# Shaping an antibody Fv against a YbgC/FadM thioesterase

The target is a YbgC/FadM family acyl-CoA thioesterase from Rhodospirillaceae: MYHSNYLNFAERARTEMVRTLGIRQSDLAAGGKGHAFAVRHMGVDFLKPARLDDLLEVETAVVEVGGASMELAQIISRLDDGAVLVRLQVRLAYISLADGKPARIPPGLKAPMQAPMQAKVNETNERL

The starting binder is an antibody Fv with a heavy and a light chain: VH: QVQLVQSGAEVRKPGASVTVSCKTSGYTSTFNFIVWVRQAPGQGLEWMGVIGVGSGNPYFAQKFKGRVTLTRDTSTSTVFMELSSLRSDDTAIYYCAREVVSPSISSPFDAFDFWGQGTLVTVSS VL: DIVMTQSPLSLPVTPGEAASISCRSSQSLLTSDGYNWLDWYLQKPGQSPQLLIYLASKRHTGVPHRFSGSGSGTEFTLKISRVEAEDVGVYYCMQSLQSRTFGQGTKVEIK

Here is the predicted structure of the unmutated complex.
Amino acid sequence: MYHSNYLNFAERARTEMVRTLGIRQSDLAAGGKGHAFAVRHMGVDFLKPARLDDLLEVETAVVEVGGASMELAQIISRLDDGAVLVRLQVRLAYISLADGKPARIPPGLKAPMQAPMQAKVNETNERL
Amino acid sequence: QVQLVQSGAEVRKPGASVTVSCKTSGYTSTFNFIVWVRQAPGQGLEWMGVIGVGSGNPYFAQKFKGRVTLTRDTSTSTVFMELSSLRSDDTAIYYCAREVVSPSISSPFDAFDFWGQGTLVTVSS
Amino acid sequence: DIVMTQSPLSLPVTPGEAASISCRSSQSLLTSDGYNWLDWYLQKPGQSPQLLIYLASKRHTGVPHRFSGSGSGTEFTLKISRVEAEDVGVYYCMQSLQSRTFGQGTKVEIK
Repeated sequence: MYHSNYLNFAERARTEMVRTLGIRQSDLAAGGKGHAFAVRHMGVDFLKPARLDDLLEVETAVVEVGGASMELAQIISRLDDGAVLVRLQVRLAYISLADGKPARIPPGLKAPMQAPMQAKVNETNERL
Repeated sequence: QVQLVQSGAEVRKPGASVTVSCKTSGYTSTFNFIVWVRQAPGQGLEWMGVIGVGSGNPYFAQKFKGRVTLTRDTSTSTVFMELSSLRSDDTAIYYCAREVVSPSISSPFDAFDFWGQGTLVTVSS
Repeated sequence: DIVMTQSPLSLPVTPGEAASISCRSSQSLLTSDGYNWLDWYLQKPGQSPQLLIYLASKRHTGVPHRFSGSGSGTEFTLKISRVEAEDVGVYYCMQSLQSRTFGQGTKVEIK
């Protein structure tokens, strides 16, 4: 049950990080012939249990940007004690929406993703 | 090589404040947390708080809430611990340490793997 | 808070003998994935603490194999199979399940 809440928090954090880099998924997909980032693989490790009404923070960092893929790392921490409750490794594929096949990430898109990552996303949750 | 280098010893009077810095260098993981631990003379270790270097969010042990402030400067890879309203029983060596979240799914790790050299803070009238 | 209680608080040993240090937590440190969130640290005289054991039983890089950790739930043990002169110092357990709490320490010294 509350495990799916973590995945939702992680997904919103990834979307916000990409948006702060000037990249919106809807813009990439405009016209139905564009491109999108899609989750290809997600590793999730549930390290420590949350308590009722814990406030949580999601931190997302770009680990690697390849030719047609991007690897992200995410942690979800409890603000009460700073404990890391969940960690994620996420691999995104850059795909052509015309045929669903991997596509090369354009250099203009790739460069902002490779800059040193300082962004974070806070999520507040009254209840898990 | 990872190093944590702390600022020098301090002497203060009761009621004052003190700030100790902790500069990290060398290879670091993507997610760094800096914890603060103190040790009064002849006593054991006492955890004080933690700050996420990337997030800037601090958390404090209940005993120190209201007296400890943790901040960071990402451009210099330095964190700062300020203890206010000092009392004589705040005389202690103050350590910073790195808490690292391992990205490995098969071997989770969030222990304190590198420690600063310690900073003696003496509070006396 | 989770309270960590060590025994003994002082442990004089003869070099070459085994040593055993106990650590008890007021709450279980075992999570459903089978990990125990209990670490062991050594503080040698005049030095900063150093990590020995994490997750109750895993040796940190560079820690000699004479050190071993065991236990689960609320009861944990650090063993030194053959104590050497360099092993003197104060040993601390610490839980990291909720906040971080150290035990009182166990001083190991050569008699």

The site combines strands and loops. The target's strands present acidic Glu57 and Glu59, hydrophobic Ile75, and basic Arg78 and Arg87. One target loop carries Leu47, Lys48, Pro49 and Arg51, and another runs from Leu79 to Val84, including Asp80 and Asp81.

All structures and changes in binding described here come from computation, not experiment. Each step tests one substitution on the running best, initially the starting design. Residues are numbered sequentially along each chain, not by an antibody convention.

## 1. Light Ser96Tyr

A large aromatic side chain replaces a small serine in CDR-L3. The starting design cannot be placed reliably on the target, so the serine's partners are unknown.

The variant underperforms in silico, and the starting design remains the running best. Its placement is also uncertain, so no contact explains the loss.

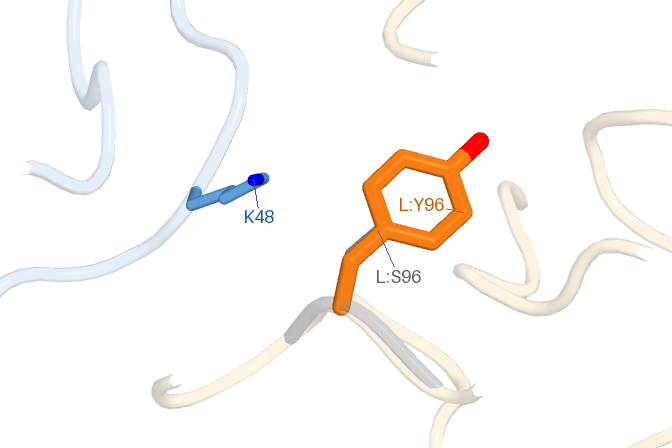
Light Ser96Tyr near target Lys48, with the old side chain in gray, the new one in orange and the target in blue. In every panel, a dashed line is a polar contact in that particular model; some don't hold up in repeat predictions, and the text doesn't count them.

## 2. Heavy Ser55Gln

In CDR-H2, a serine with no assignable contacts becomes glutamine, which is also polar but reaches farther.

This substitution is expected to reduce affinity and is dropped. The model still finds no convincing way to seat the antibody, leaving the cause open.

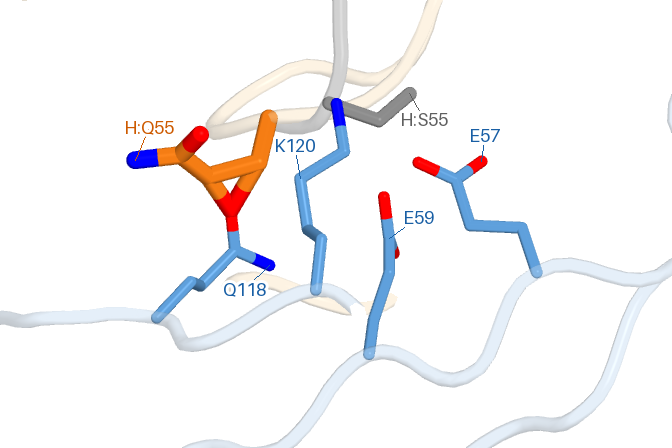
Heavy Ser55Gln with target Glu57, Glu59, Gln118 and Lys120.

## 3. Light Leu97Gln

This step exchanges a hydrophobic CDR-L3 side chain for a polar one of similar size. What the leucine touches in the starting design is unresolved.

By the model, the variant is less likely to bind, so leucine stays. Losing nonpolar surface may be the cost, though there is no dependable complex in which to check.

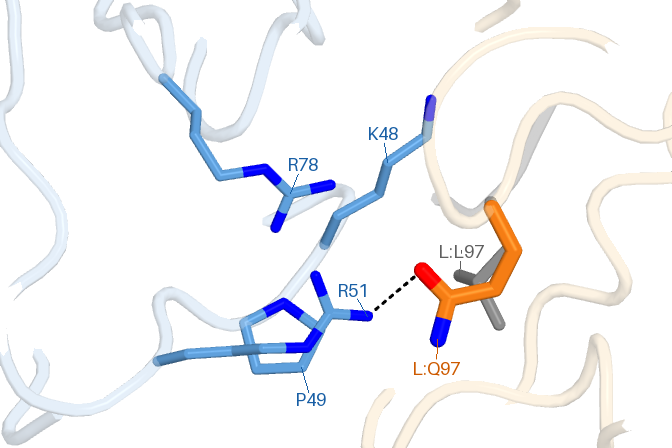
Light Leu97Gln with target Lys48, Pro49, Arg51 and Arg78.

## 4. Heavy Gly54Asn

A CDR-H2 glycine, its surroundings likewise undefined, acquires a short amide side chain.

The variant outperforms the starting design in silico and becomes the running best. The complex is now defined well enough to read contacts, yet heavy Asn54 only grazes target Glu59 and Pro116. Such slight contact hardly explains the gain. Because glycine is unusually flexible, replacing it may instead steady the loop.

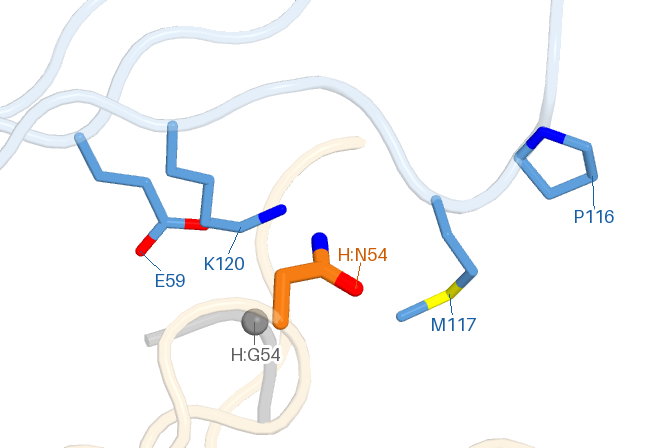
Heavy Gly54Asn with target Glu59, Pro116, Met117 and Lys120.

## 5. Light Ser99Asp

In the running best, light Ser99 of CDR-L3 uses its backbone to hydrogen-bond to target Asp81. Aspartate adds a negative charge at this position.

The result is expected to be a far weaker binder and is discarded. The antibody no longer settles into a reliable position. Repulsion from target Asp81, and perhaps neighboring Asp80, is a plausible cause.

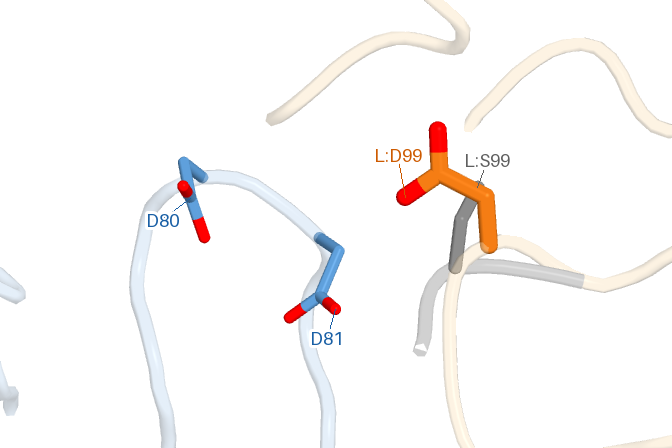
Light Ser99Asp beside target Asp80 and Asp81.

## 6. Heavy Asn54Asp

Heavy Asn54 brushes target Glu59 and Pro116. Aspartate keeps nearly the same shape while turning the amide into a carboxylate.

Predicted affinity is essentially unchanged, and asparagine is retained. The new charge lies close to the like charge of target Glu59, with no evident net penalty. This suggests that compact shape matters more than charge here.

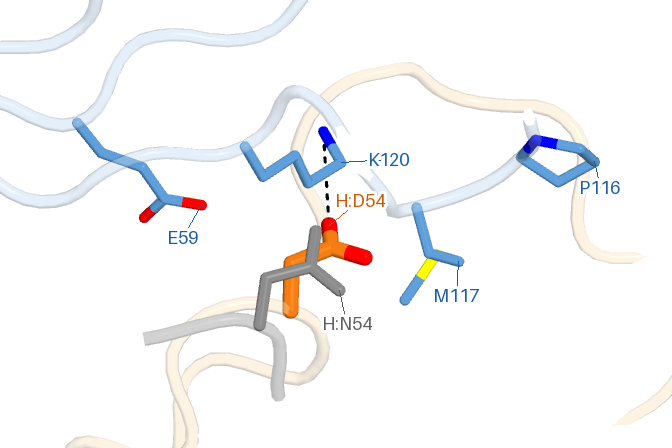
Heavy Asn54Asp with target Glu59, Pro116, Met117 and Lys120.

## 7. Heavy Asn54Tyr

The same asparagine, at the fringe of target Glu59 and Pro116, now becomes tyrosine.

This variant scores below the running best in the model, so heavy Asn54 stays. Its position on the target becomes uncertain, possibly because the ring is too bulky. Taken together, the variants suggest that this position prefers a short polar side chain to either glycine or a large aromatic one.

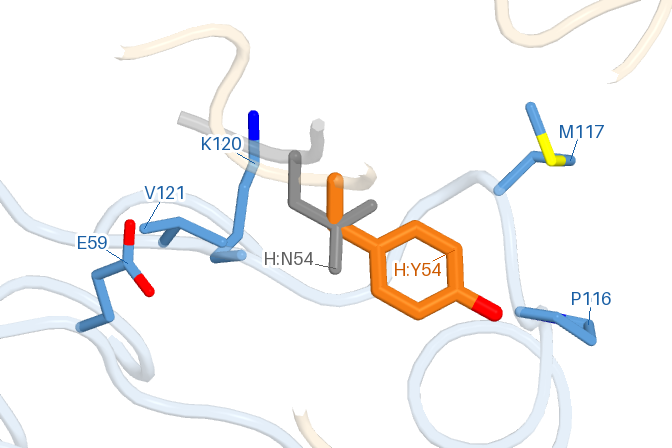
Heavy Asn54Tyr with target Glu59, Pro116, Met117, Lys120 and Val121.

## 8. Light Ser99Asn

Light Ser99, bonded through its backbone to target Asp81, is exchanged for a somewhat larger, neutral amide.

The two designs perform about equally in silico, and serine is kept. Asparagine preserves the backbone hydrogen bond and adds no other contact. Its contrast with the similarly shaped aspartate points to charge as the likely problem in step 5.

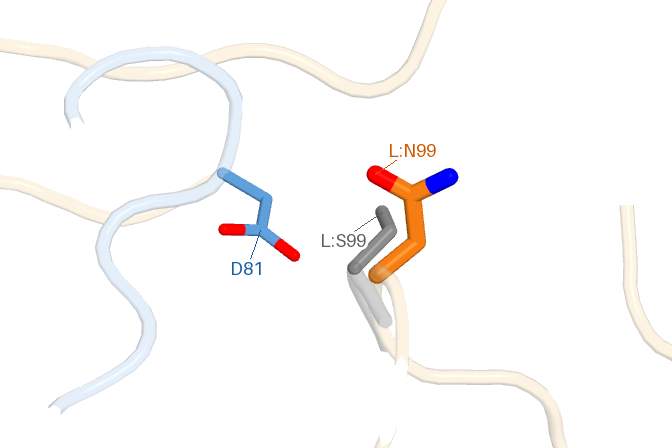
Light Ser99Asn beside target Asp81.

## 9. Light Gln98Tyr

Light Gln98 in CDR-L3 makes only glancing contact with target Arg51, Arg78 and Asp81. Tyrosine puts a flat ring in place of its flexible side chain.

The substitution is expected to enhance affinity and joins heavy Asn54 in the running best. Light Tyr98 rests against target Arg51 and Arg78, while elsewhere heavy Ile105 loses its packing with target Arg87. Aromatic rings pair well with arginine's flat, positively charged end, and that benefit probably outweighs the lost contact.

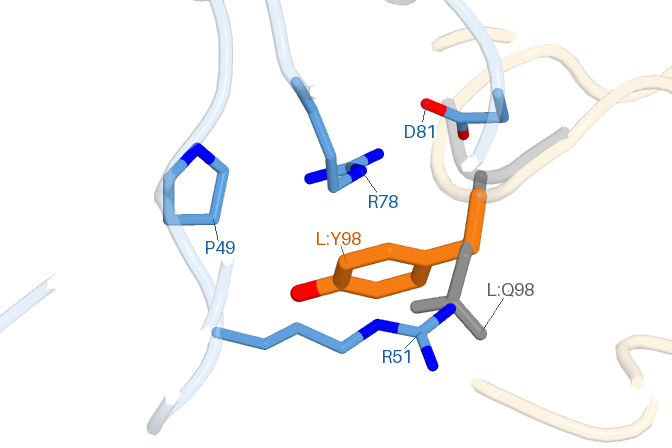
Light Gln98Tyr with target Pro49, Arg51, Arg78 and Asp81.

## 10. Light Arg100Pro

Light Arg100 in CDR-L3 forms a hydrogen bond to the backbone of target Asp81. Proline replaces its long, charged side chain with a small ring.

The model rates this variant less likely to bind, and arginine remains. Proline makes no lasting target contact, and light Thr31 also loses its packing against target Pro49. Proline cannot donate a hydrogen bond and restricts the backbone, so the loss may reflect both the missing bond and a shift in how the light chain sits.

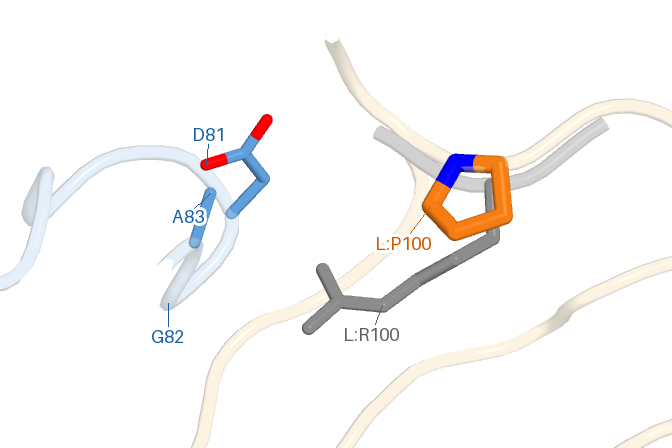
Light Arg100Pro with target Asp81, Gly82 and Ala83.

## 11. Light Ser99Lys

Lysine brings a long, positively charged side chain to light position 99, where serine's backbone bonds to target Asp81.

The variant scores far below the running best in silico and is set aside. Lysine keeps the backbone bond and even packs against target Asp81, so the contacts do not explain the large drop. No salt bridge appears, a reminder that nearby opposite charges need not pair. Of the residues tried here, only the small, neutral ones are tolerated.

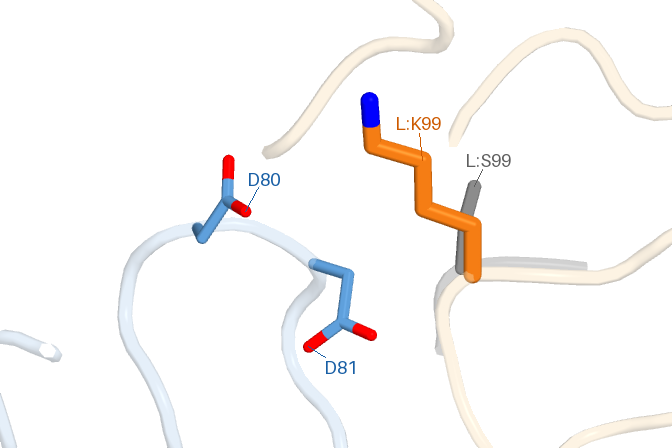
Light Ser99Lys beside target Asp80 and Asp81.

## 12. Light Leu97Asp

In the running best, light Leu97 lies against target Lys48, and its backbone hydrogen-bonds to target Arg78. Aspartate offers these basic residues a short, acidic neighbor.

The change is expected to reduce affinity sharply, so leucine is kept. No trustworthy arrangement of the complex emerges. Since glutamine also fares poorly here, the position probably needs nonpolar bulk against the hydrocarbon stem of target Lys48 more than it needs a complementary charge.

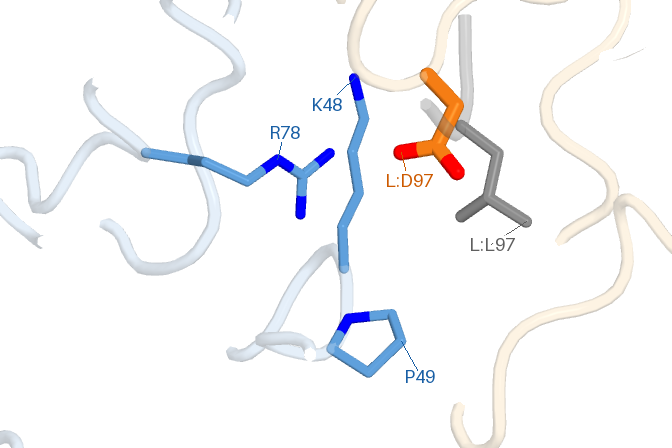
Light Leu97Asp, overlaid on the earlier design's pose, with target Lys48, Pro49 and Arg78.

## 13. Heavy Gly52Ser

Heavy Gly52 in CDR-H2 has no persistent contact with the target. Serine adds a small side chain bearing a hydroxyl.

The variant is expected to be a stronger binder and becomes the running best. Heavy Ser52 hydrogen-bonds to target Glu59. In addition, heavy Ser55 now packs against that glutamate, and heavy Val101 against target Ile75. A hydroxyl is a good donor to a carboxylate, and this bond may help seat the heavy chain on the strands.

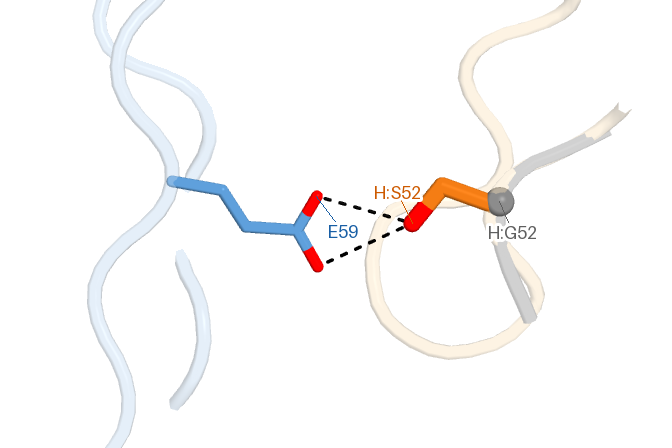
Heavy Gly52Ser beside target Glu59.

## 14. Heavy Phe33Ala

Heavy Phe33 in CDR-H1 sits against target Ile75 and Val84. Alanine replaces its aromatic side chain with a methyl group.

In silico the variant underperforms, and phenylalanine stays. Alanine maintains no contact with the target, most likely because it is too short to reach this hydrophobic patch.

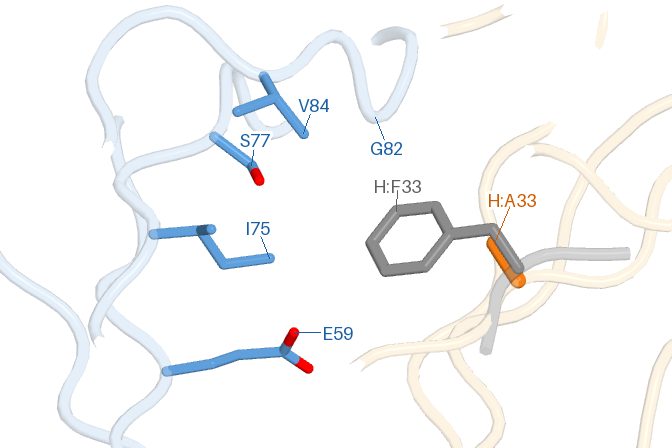
Heavy Phe33Ala with target Glu59, Ile75, Ser77, Gly82 and Val84.

## The resulting design

The best design overall comes from step 13 and carries heavy Gly52Ser/Gly54Asn with light Gln98Tyr: VH: QVQLVQSGAEVRKPGASVTVSCKTSGYTSTFNFIVWVRQAPGQGLEWMGVISVNSGNPYFAQKFKGRVTLTRDTSTSTVFMELSSLRSDDTAIYYCAREVVSPSISSPFDAFDFWGQGTLVTVSS VL: DIVMTQSPLSLPVTPGEAASISCRSSQSLLTSDGYNWLDWYLQKPGQSPQLLIYLASKRHTGVPHRFSGSGSGTEFTLKISRVEAEDVGVYYCMQSLYSRTFGQGTKVEIK

It is expected to be a far stronger binder than the starting design, although confidence in its modelled interface is only moderate.

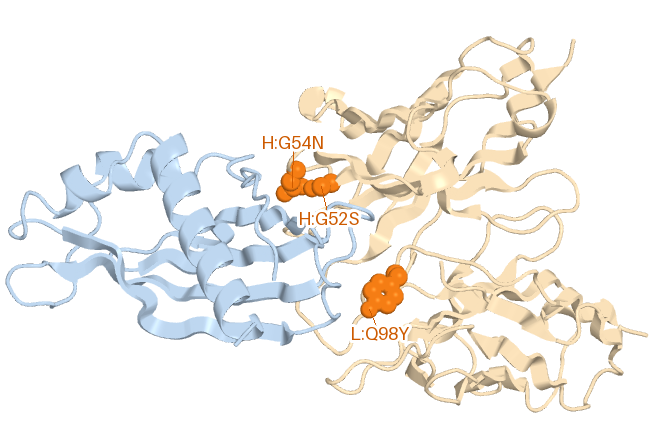
The whole final complex, with the target in pale blue, the binder in pale orange and the side chains that differ from the start as orange spheres.

## What this target wants from a binder

On the target's strands, the predictions favor hydrophobic cover bordered by hydrogen-bond donors. Heavy Phe31, Phe33 and Val101 gather around target Ile75, while heavy Ser52 and Tyr59 bond to target Glu59 and Glu57, respectively. Substitutions directly support the ring at heavy 33 and the hydroxyl at heavy 52, along with a compact asparagine or aspartate at heavy 54.

Around the target's loops, they favor a nonpolar side chain at light 97 against target Lys48 and an aromatic one at light 98 against target Arg51 and Arg78. Target Asp81 is best met by a small, neutral residue at light 99 and a donor such as arginine at light 100.

Other modelled contacts remain untested. Heavy Asp110 forms a salt bridge with target Lys48, and the backbones of heavy Ser102 and Pro103 bond to target Arg87. Light Thr31 and Trp37 bond to the backbone of target Leu47, against which heavy Phe109 also packs.

The predictions argue against either charge at light 99, polar residues at light 97, proline at light 100 and removal of the ring at heavy 33. They also disfavor tyrosine at heavy 54 and, with less structural evidence, tyrosine at light 96 and glutamine at heavy 55.